How does an antibody grip a surface where long, flexible, charged side chains stand among small hydrophobic patches? Burying the patches means also accommodating the charges, which are otherwise comfortable in water. This is the problem posed by a mostly helical, lysine-rich face of YoeB, a putative mRNA interferase from Bacteroidota.

The target sequence, possibly one domain of the protein: MEVIYSEKAQKDREFWKKSGNKAIMNKISALIEDIQLHPYEGLGKPEQLKHQLSGRWSRRINKEHRIIYKVTEENTIEILDILSLKGHYE

The starting antibody Fv: VH: QVQLVESGGGVVQPGRSLRLSCAASGFTVSDDWMHWVRQAPGKGLEWVAVMSSGGGRIDYVDSVKGRFTISRDNSKNTLYLQMNRLRAEDTAVYYCAREVIYFLEPYVTTPGYDERVWGQGTTVTVSS VL: DIQMTQSPSSLSASVGDRVTITCRASQGIFKFLGWYQQKPGKAPKRLIYAASSLESGVPSRFSGSGSGTEFTLTISSVQPEDFVTYYCLQTWQTPETFGGGTKVEIK

Every structure and outcome here comes from a computer prediction, and none from a laboratory measurement. H: and L: mark the antibody's heavy and light chains, each numbered sequentially, and residues without a prefix belong to the target. Each round mutates the template, meaning the best design so far.

## Round 1: L:92

What does L:W92→S do in CDR-L3? Predicted affinity falls sharply. The tryptophan lies against N26 and K27, with a backbone hydrogen bond to N26. Serine keeps that bond but loses the packing, and L:F32 also loses touch with S29. The backbone bond apparently cannot make up for the missing ring.

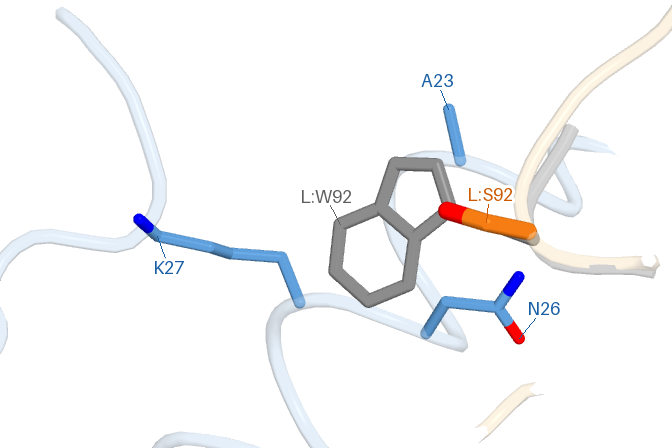
L:W92→S near A23, N26 and K27, with the old side chain gray, the new one orange and target residues blue. The close-ups each come from a single predicted structure, whose polar contacts are dashed; the description keeps to bonds found in a majority of the models.

## Round 2: L:92

How does the longer side chain of L:W92→R fare? It scores far below the template. The model cannot place this variant with confidence, so its contacts are unknown. Arginine plausibly suits the spot poorly because it replaces a broad ring with a flexible, positive side chain beside K27.

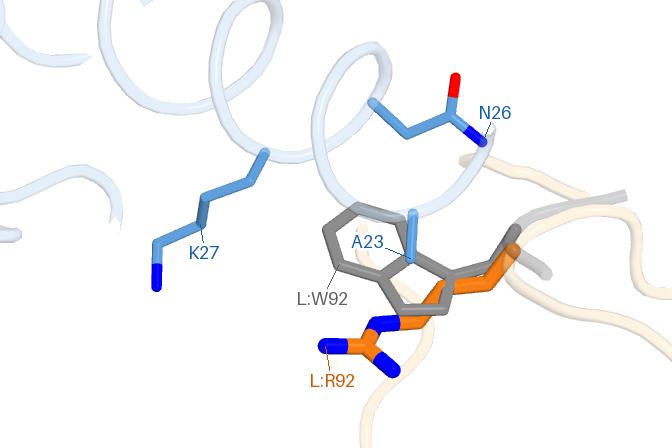
L:W92→R laid onto the template's pose, near A23, N26 and K27.

## Round 3: H:52 and H:107

What happens when H:S52→Y in CDR-H2 comes with H:Y107→G in CDR-H3? The predicted loss is large. Serine only grazed G20, whereas the new tyrosine rests on K18. H:107 gives up its packing on Q36 and, as glycine, forms a hydrogen bond with Y5, backbone to backbone. These contacts belong to a different pose, and neither mutation can be singled out as the cause.

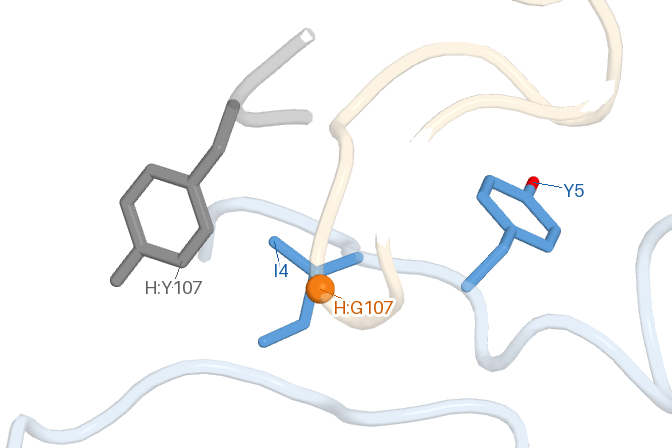
H:Y107→G near I4 and Y5, with the old binder laid onto the new pose.

## Round 4: H:53

What comes of H:S53→N in CDR-H2? It is predicted to improve binding. Serine had no lasting contact with the target, while asparagine forms a hydrogen bond with the backbone of K17, and H:R57 now also leans on N21. The slightly longer amide probably reaches a partner that the hydroxyl could not. This design becomes the template.

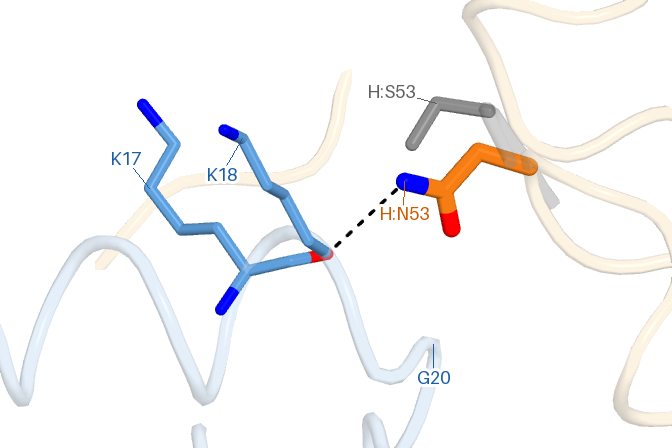
H:S53→N with K17, K18 and G20.

## Round 5: L:92

How does L:W92→S behave on the new template? Once again, predicted binding is greatly reduced. Here the tryptophan covers A30 as well as N26 and K27, and serine retains only the backbone bond to N26. L:F32 loses S29, and L:T91 loses its own backbone bond to N26, suggesting that the ring also steadies its neighbours.

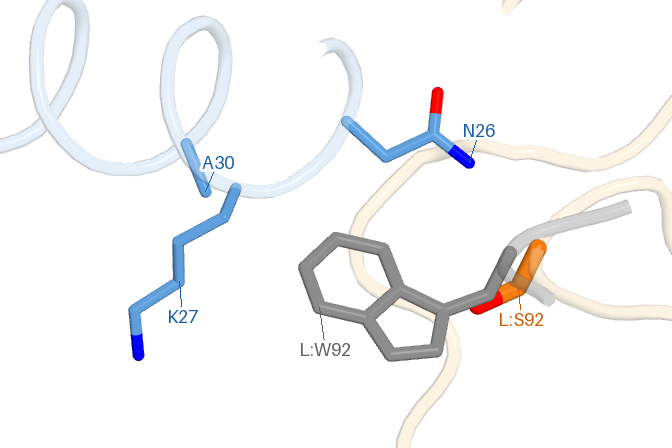
L:W92→S with N26, K27 and A30.

## Round 6: H:103

What does a negative charge in CDR-H3, from H:F103→D, bring? Predicted affinity falls. Phenylalanine nestles among R13, K17, M25 and I28, while aspartate merely brushes K17. The pose shifts: H:L104 picks up R13 and I28 and H:P111 meets E33, but the contacts of H:R57 with N21, H:I101 with M25 and H:L104 with S29 are lost. Despite its positive residues, this patch seems to act as a hydrophobic surface, built partly from the carbon stems of arginine and lysine.

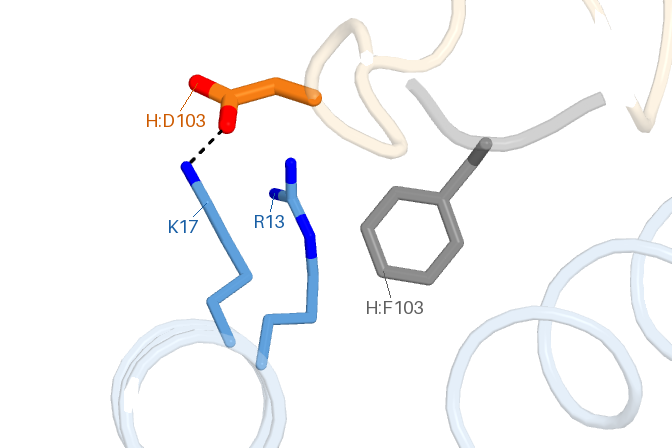
H:F103→D near R13 and K17, with the old binder laid onto the new pose.

## Round 7: H:103

And what of the uncharged H:F103→Q? It is predicted to impair binding severely, and no reliable pose emerges. A polar amide is presumably a poor substitute for a ring against M25 and I28. With no structure to trust, it is unclear why glutamine fares worse than aspartate.

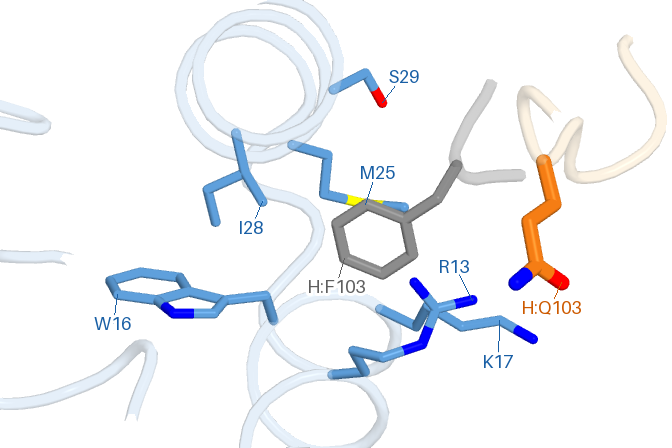
H:F103→Q laid onto the template's pose, among R13, W16, K17, M25, I28 and S29.

## Round 8: H:107

What is the effect of H:Y107→P? The variant scores above the template and takes its place. Tyrosine packed against Q36, and proline makes no consistent target contact, so the contacts at this position do not explain the gain. Proline restricts the backbone and may help the long CDR-H3 loop hold a useful shape.

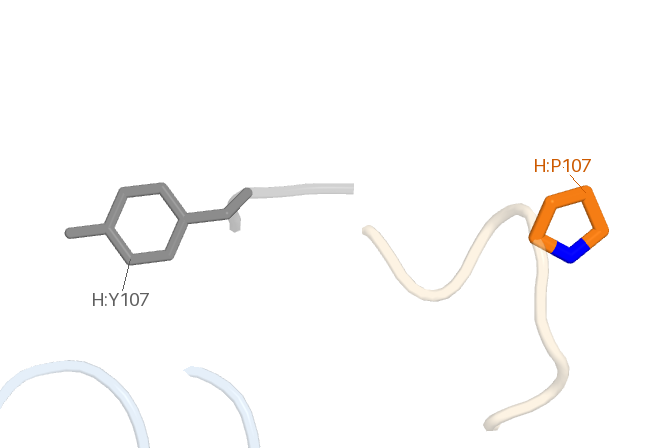
H:Y107→P, with the old binder laid onto the new pose and no target residue close enough to draw.

## Round 9: H:103 and H:105

How do H:F103→I and H:E105→Y work together? They bring a large predicted loss. In the current template, the phenylalanine touches W16 along with R13, K17, M25 and I28, and the glutamate forms a salt bridge with K17. The variant lacks both the ring at H:103 and the charge at H:105, and its placement is uncertain. Either change, or both, could be responsible.

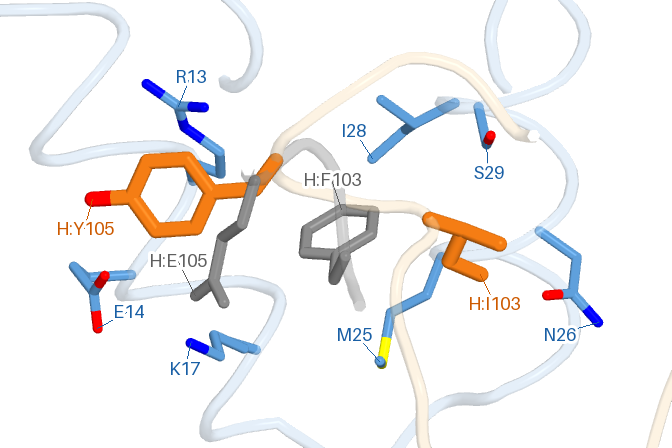
H:F103→I and H:E105→Y near R13, E14, K17, M25 and I28.

## Round 10: L:93

What follows from L:Q93→T in CDR-L3? Predicted affinity drops steeply. Glutamine rests against A23, which the shorter threonine does not reliably reach. So small a contact hardly accounts for the size of the loss. Threonine's branching close to the backbone might also disturb the loop that carries L:W92.

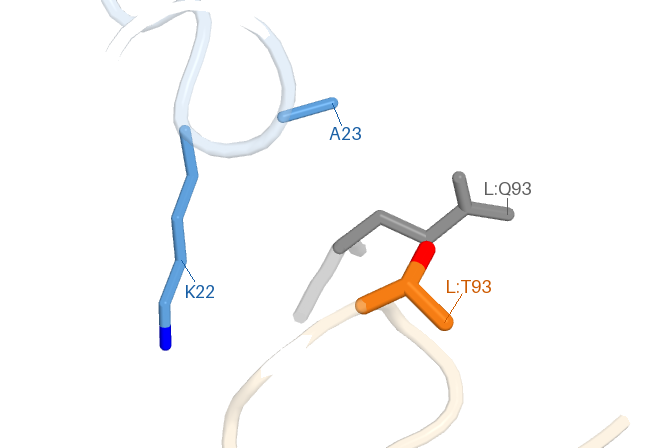
L:Q93→T beside K22 and A23.

## Round 11: H:106

What does H:P106→V change? Predicted binding is essentially unchanged. In this template the proline has no persistent contact with the target, and valine makes none either. The position seems to accept either small nonpolar residue, and the template keeps its proline.

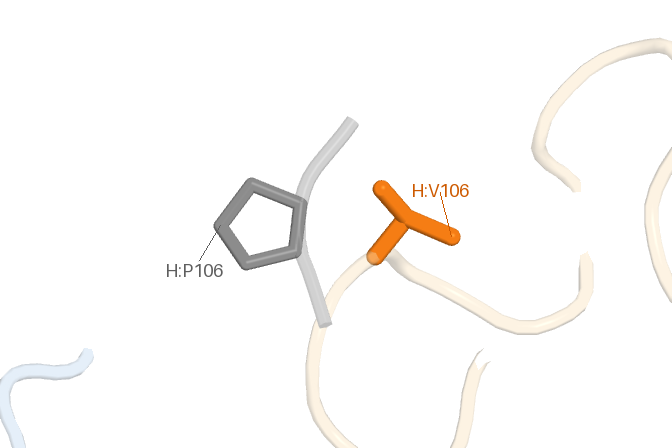
H:P106→V, with no target residue close enough to draw.

## Round 12: H:103

How does the aliphatic side chain of H:F103→L compare? It scores below the template. Leucine preserves the packing on R13, W16, K17 and M25 but lets go of I28. Hydrophobicity alone appears insufficient, and phenylalanine's greater reach and flat face probably let it span the whole patch.

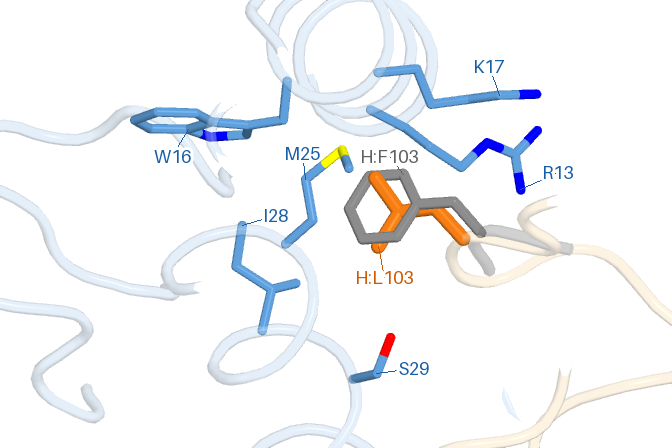
H:F103→L among R13, W16, K17, M25, I28 and S29.

## Round 13: L:31

What happens with L:K31→M in CDR-L1? Predicted binding is much reduced. Lysine forms a salt bridge with E33, whereas the methionine variant cannot be positioned with any certainty. Since methionine is similarly long but uncharged, the likely explanation is the loss of a positive partner for that glutamate.

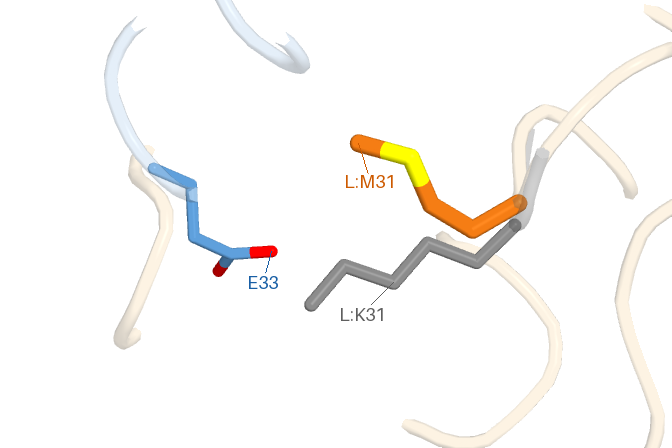
L:K31→M laid onto the template's pose, next to E33.

## Round 14: L:91

Where does L:T91→N leave the design? It scores about level with the template, which stays as it is. Threonine and asparagine both make a backbone hydrogen bond to N26. Because that bond uses the antibody's main chain, it can plausibly survive an exchange of small polar side chains.

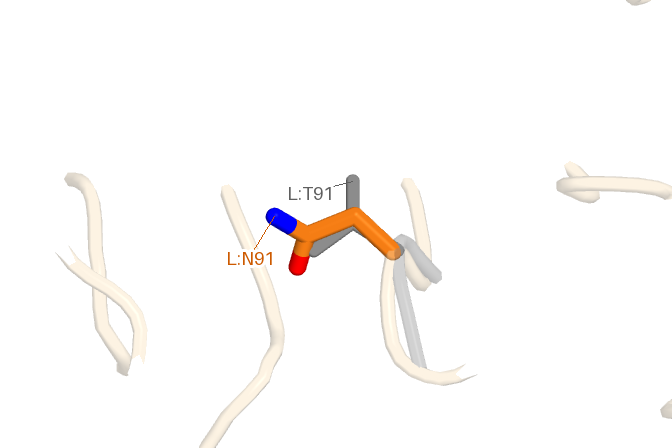
L:T91→N, shown with no target residue near enough to include.

## Round 15: H:53 and H:103

What results from pairing H:N53→D with H:F103→V? The pair is predicted to impair binding. Asparagine, by now only skimming K17, gives way to an aspartate with a salt bridge and a backbone hydrogen bond to K18. Valine leaves the phenylalanine's patch for E7, Q10 and K11, and the antibody sits in a different pose. The loss fits the other H:103 variants, but the effects of the two mutations cannot be separated.

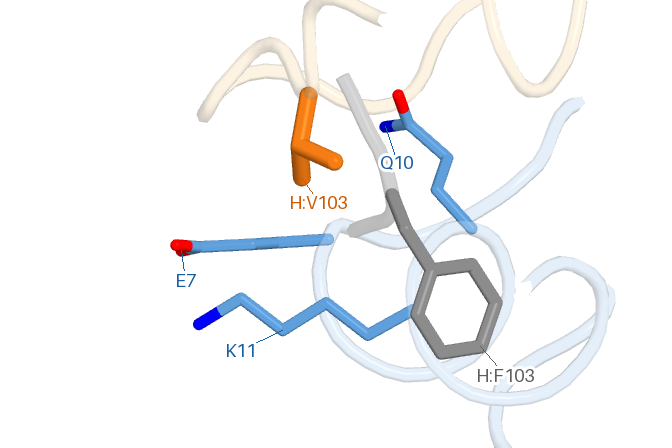
H:F103→V near E7, Q10 and K11, with the old binder laid onto the new pose.

## Round 16: H:106 and L:92

What does H:P106→V do alongside L:W92→F? Predicted affinity rises, and both mutations enter the template. H:106 still stays clear of the target. At L:92, phenylalanine keeps the packing and backbone bond with N26 while trading K27 for A23. Since valine alone made no clear difference on the same template, the gain points to the phenylalanine, though the two could cooperate. The smaller ring may fit this stretch of helix more snugly while providing the flat, uncharged surface that serine and arginine lack.

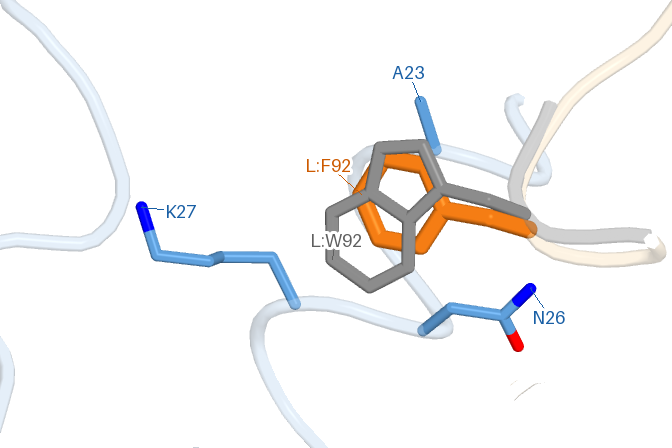
L:W92→F with A23, N26 and K27.

## Round 17: H:104 and L:30

How does the design respond to H:L104→Y with L:F30→K? It scores far below the template, with no dependable pose. The leucine sits among Y5, R13, I28, S29 and I32, with a backbone hydrogen bond to R13, while the phenylalanine covers K27, A30 and L43. Tyrosine may be too bulky for the first site, and lysine may be repelled by K27 at the second, but this round cannot tell which matters.

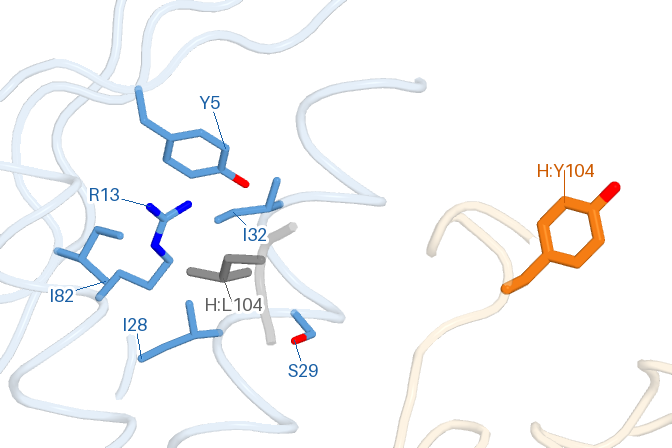
H:L104→Y laid onto the template's pose, among Y5, R13, I28, S29, I32 and I82.

## Round 18: H:56 and L:30

What do H:G56→S in CDR-H2 and L:F30→Y in CDR-L1 amount to? Predicted binding stays about the same, and neither is kept. Glycine lightly touched K18 and S19, while serine forms a hydrogen bond with the backbone of K18. Tyrosine covers K27, A30 and L43 just as phenylalanine did. Both changes seem tolerated, although opposing effects could be cancelling out.

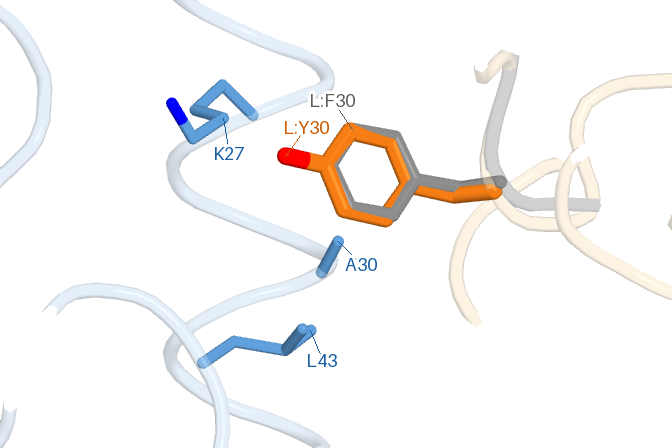
L:F30→Y against K27, A30 and L43.

## What this target wants

The best design comes from round 16 and carries H:S53→N, H:P106→V, H:Y107→P and L:W92→F. It scores far above the starting antibody, and its interface is predicted with confidence.

Its sequence: VH: QVQLVESGGGVVQPGRSLRLSCAASGFTVSDDWMHWVRQAPGKGLEWVAVMSNGGGRIDYVDSVKGRFTISRDNSKNTLYLQMNRLRAEDTAVYYCAREVIYFLEVPVTTPGYDERVWGQGTTVTVSS VL: DIQMTQSPSSLSASVGDRVTITCRASQGIFKFLGWYQQKPGKAPKRLIYAASSLESGVPSRFSGSGSGTEFTLTISSVQPEDFVTYYCLQTFQTPETFGGGTKVEIK

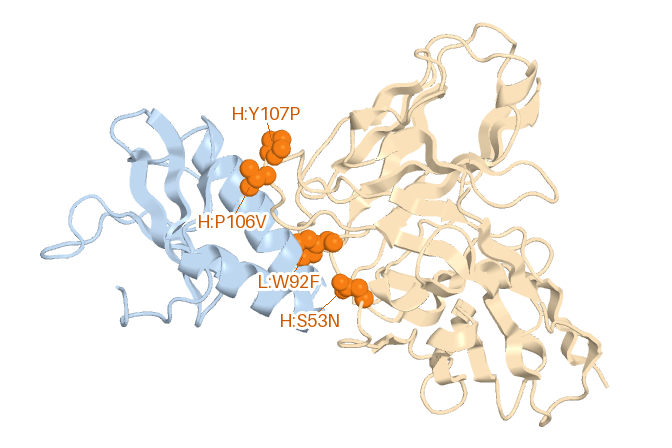
The whole final complex, with the target pale blue, the binder pale orange and the side chains that differ from the start as orange spheres.

The predictions favor hydrophobic side chains laid across the helices and the stems of their charged residues. H:103 does best as phenylalanine, spanning R13, W16, K17, M25 and I28, with H:L104 beside it reaching Y5 and I32. L:92 calls for an aromatic ring over N26, preferably phenylalanine. At L:30, either phenylalanine or tyrosine covers K27, A30 and L43.

Charges appear useful where they have a specific partner. The predictions favor lysine at L:31, opposite E33. H:E99 and L:E96 pair with K22, which also lies against H:W33 and near the like charge of H:R116, though none of these positions was varied. Glutamine at L:93, asparagine at H:53 and proline at H:107 are preferred for reasons the final contacts only partly reveal, while H:106 and L:91 allow some latitude.

The predictions argue against polar or smaller aliphatic residues at H:103, serine or arginine at L:92, threonine at L:93 and removing the charge from L:31. They also counsel against judging a mutation by a new hydrogen bond or salt bridge alone, especially when it comes with a different pose and the loss of aromatic packing.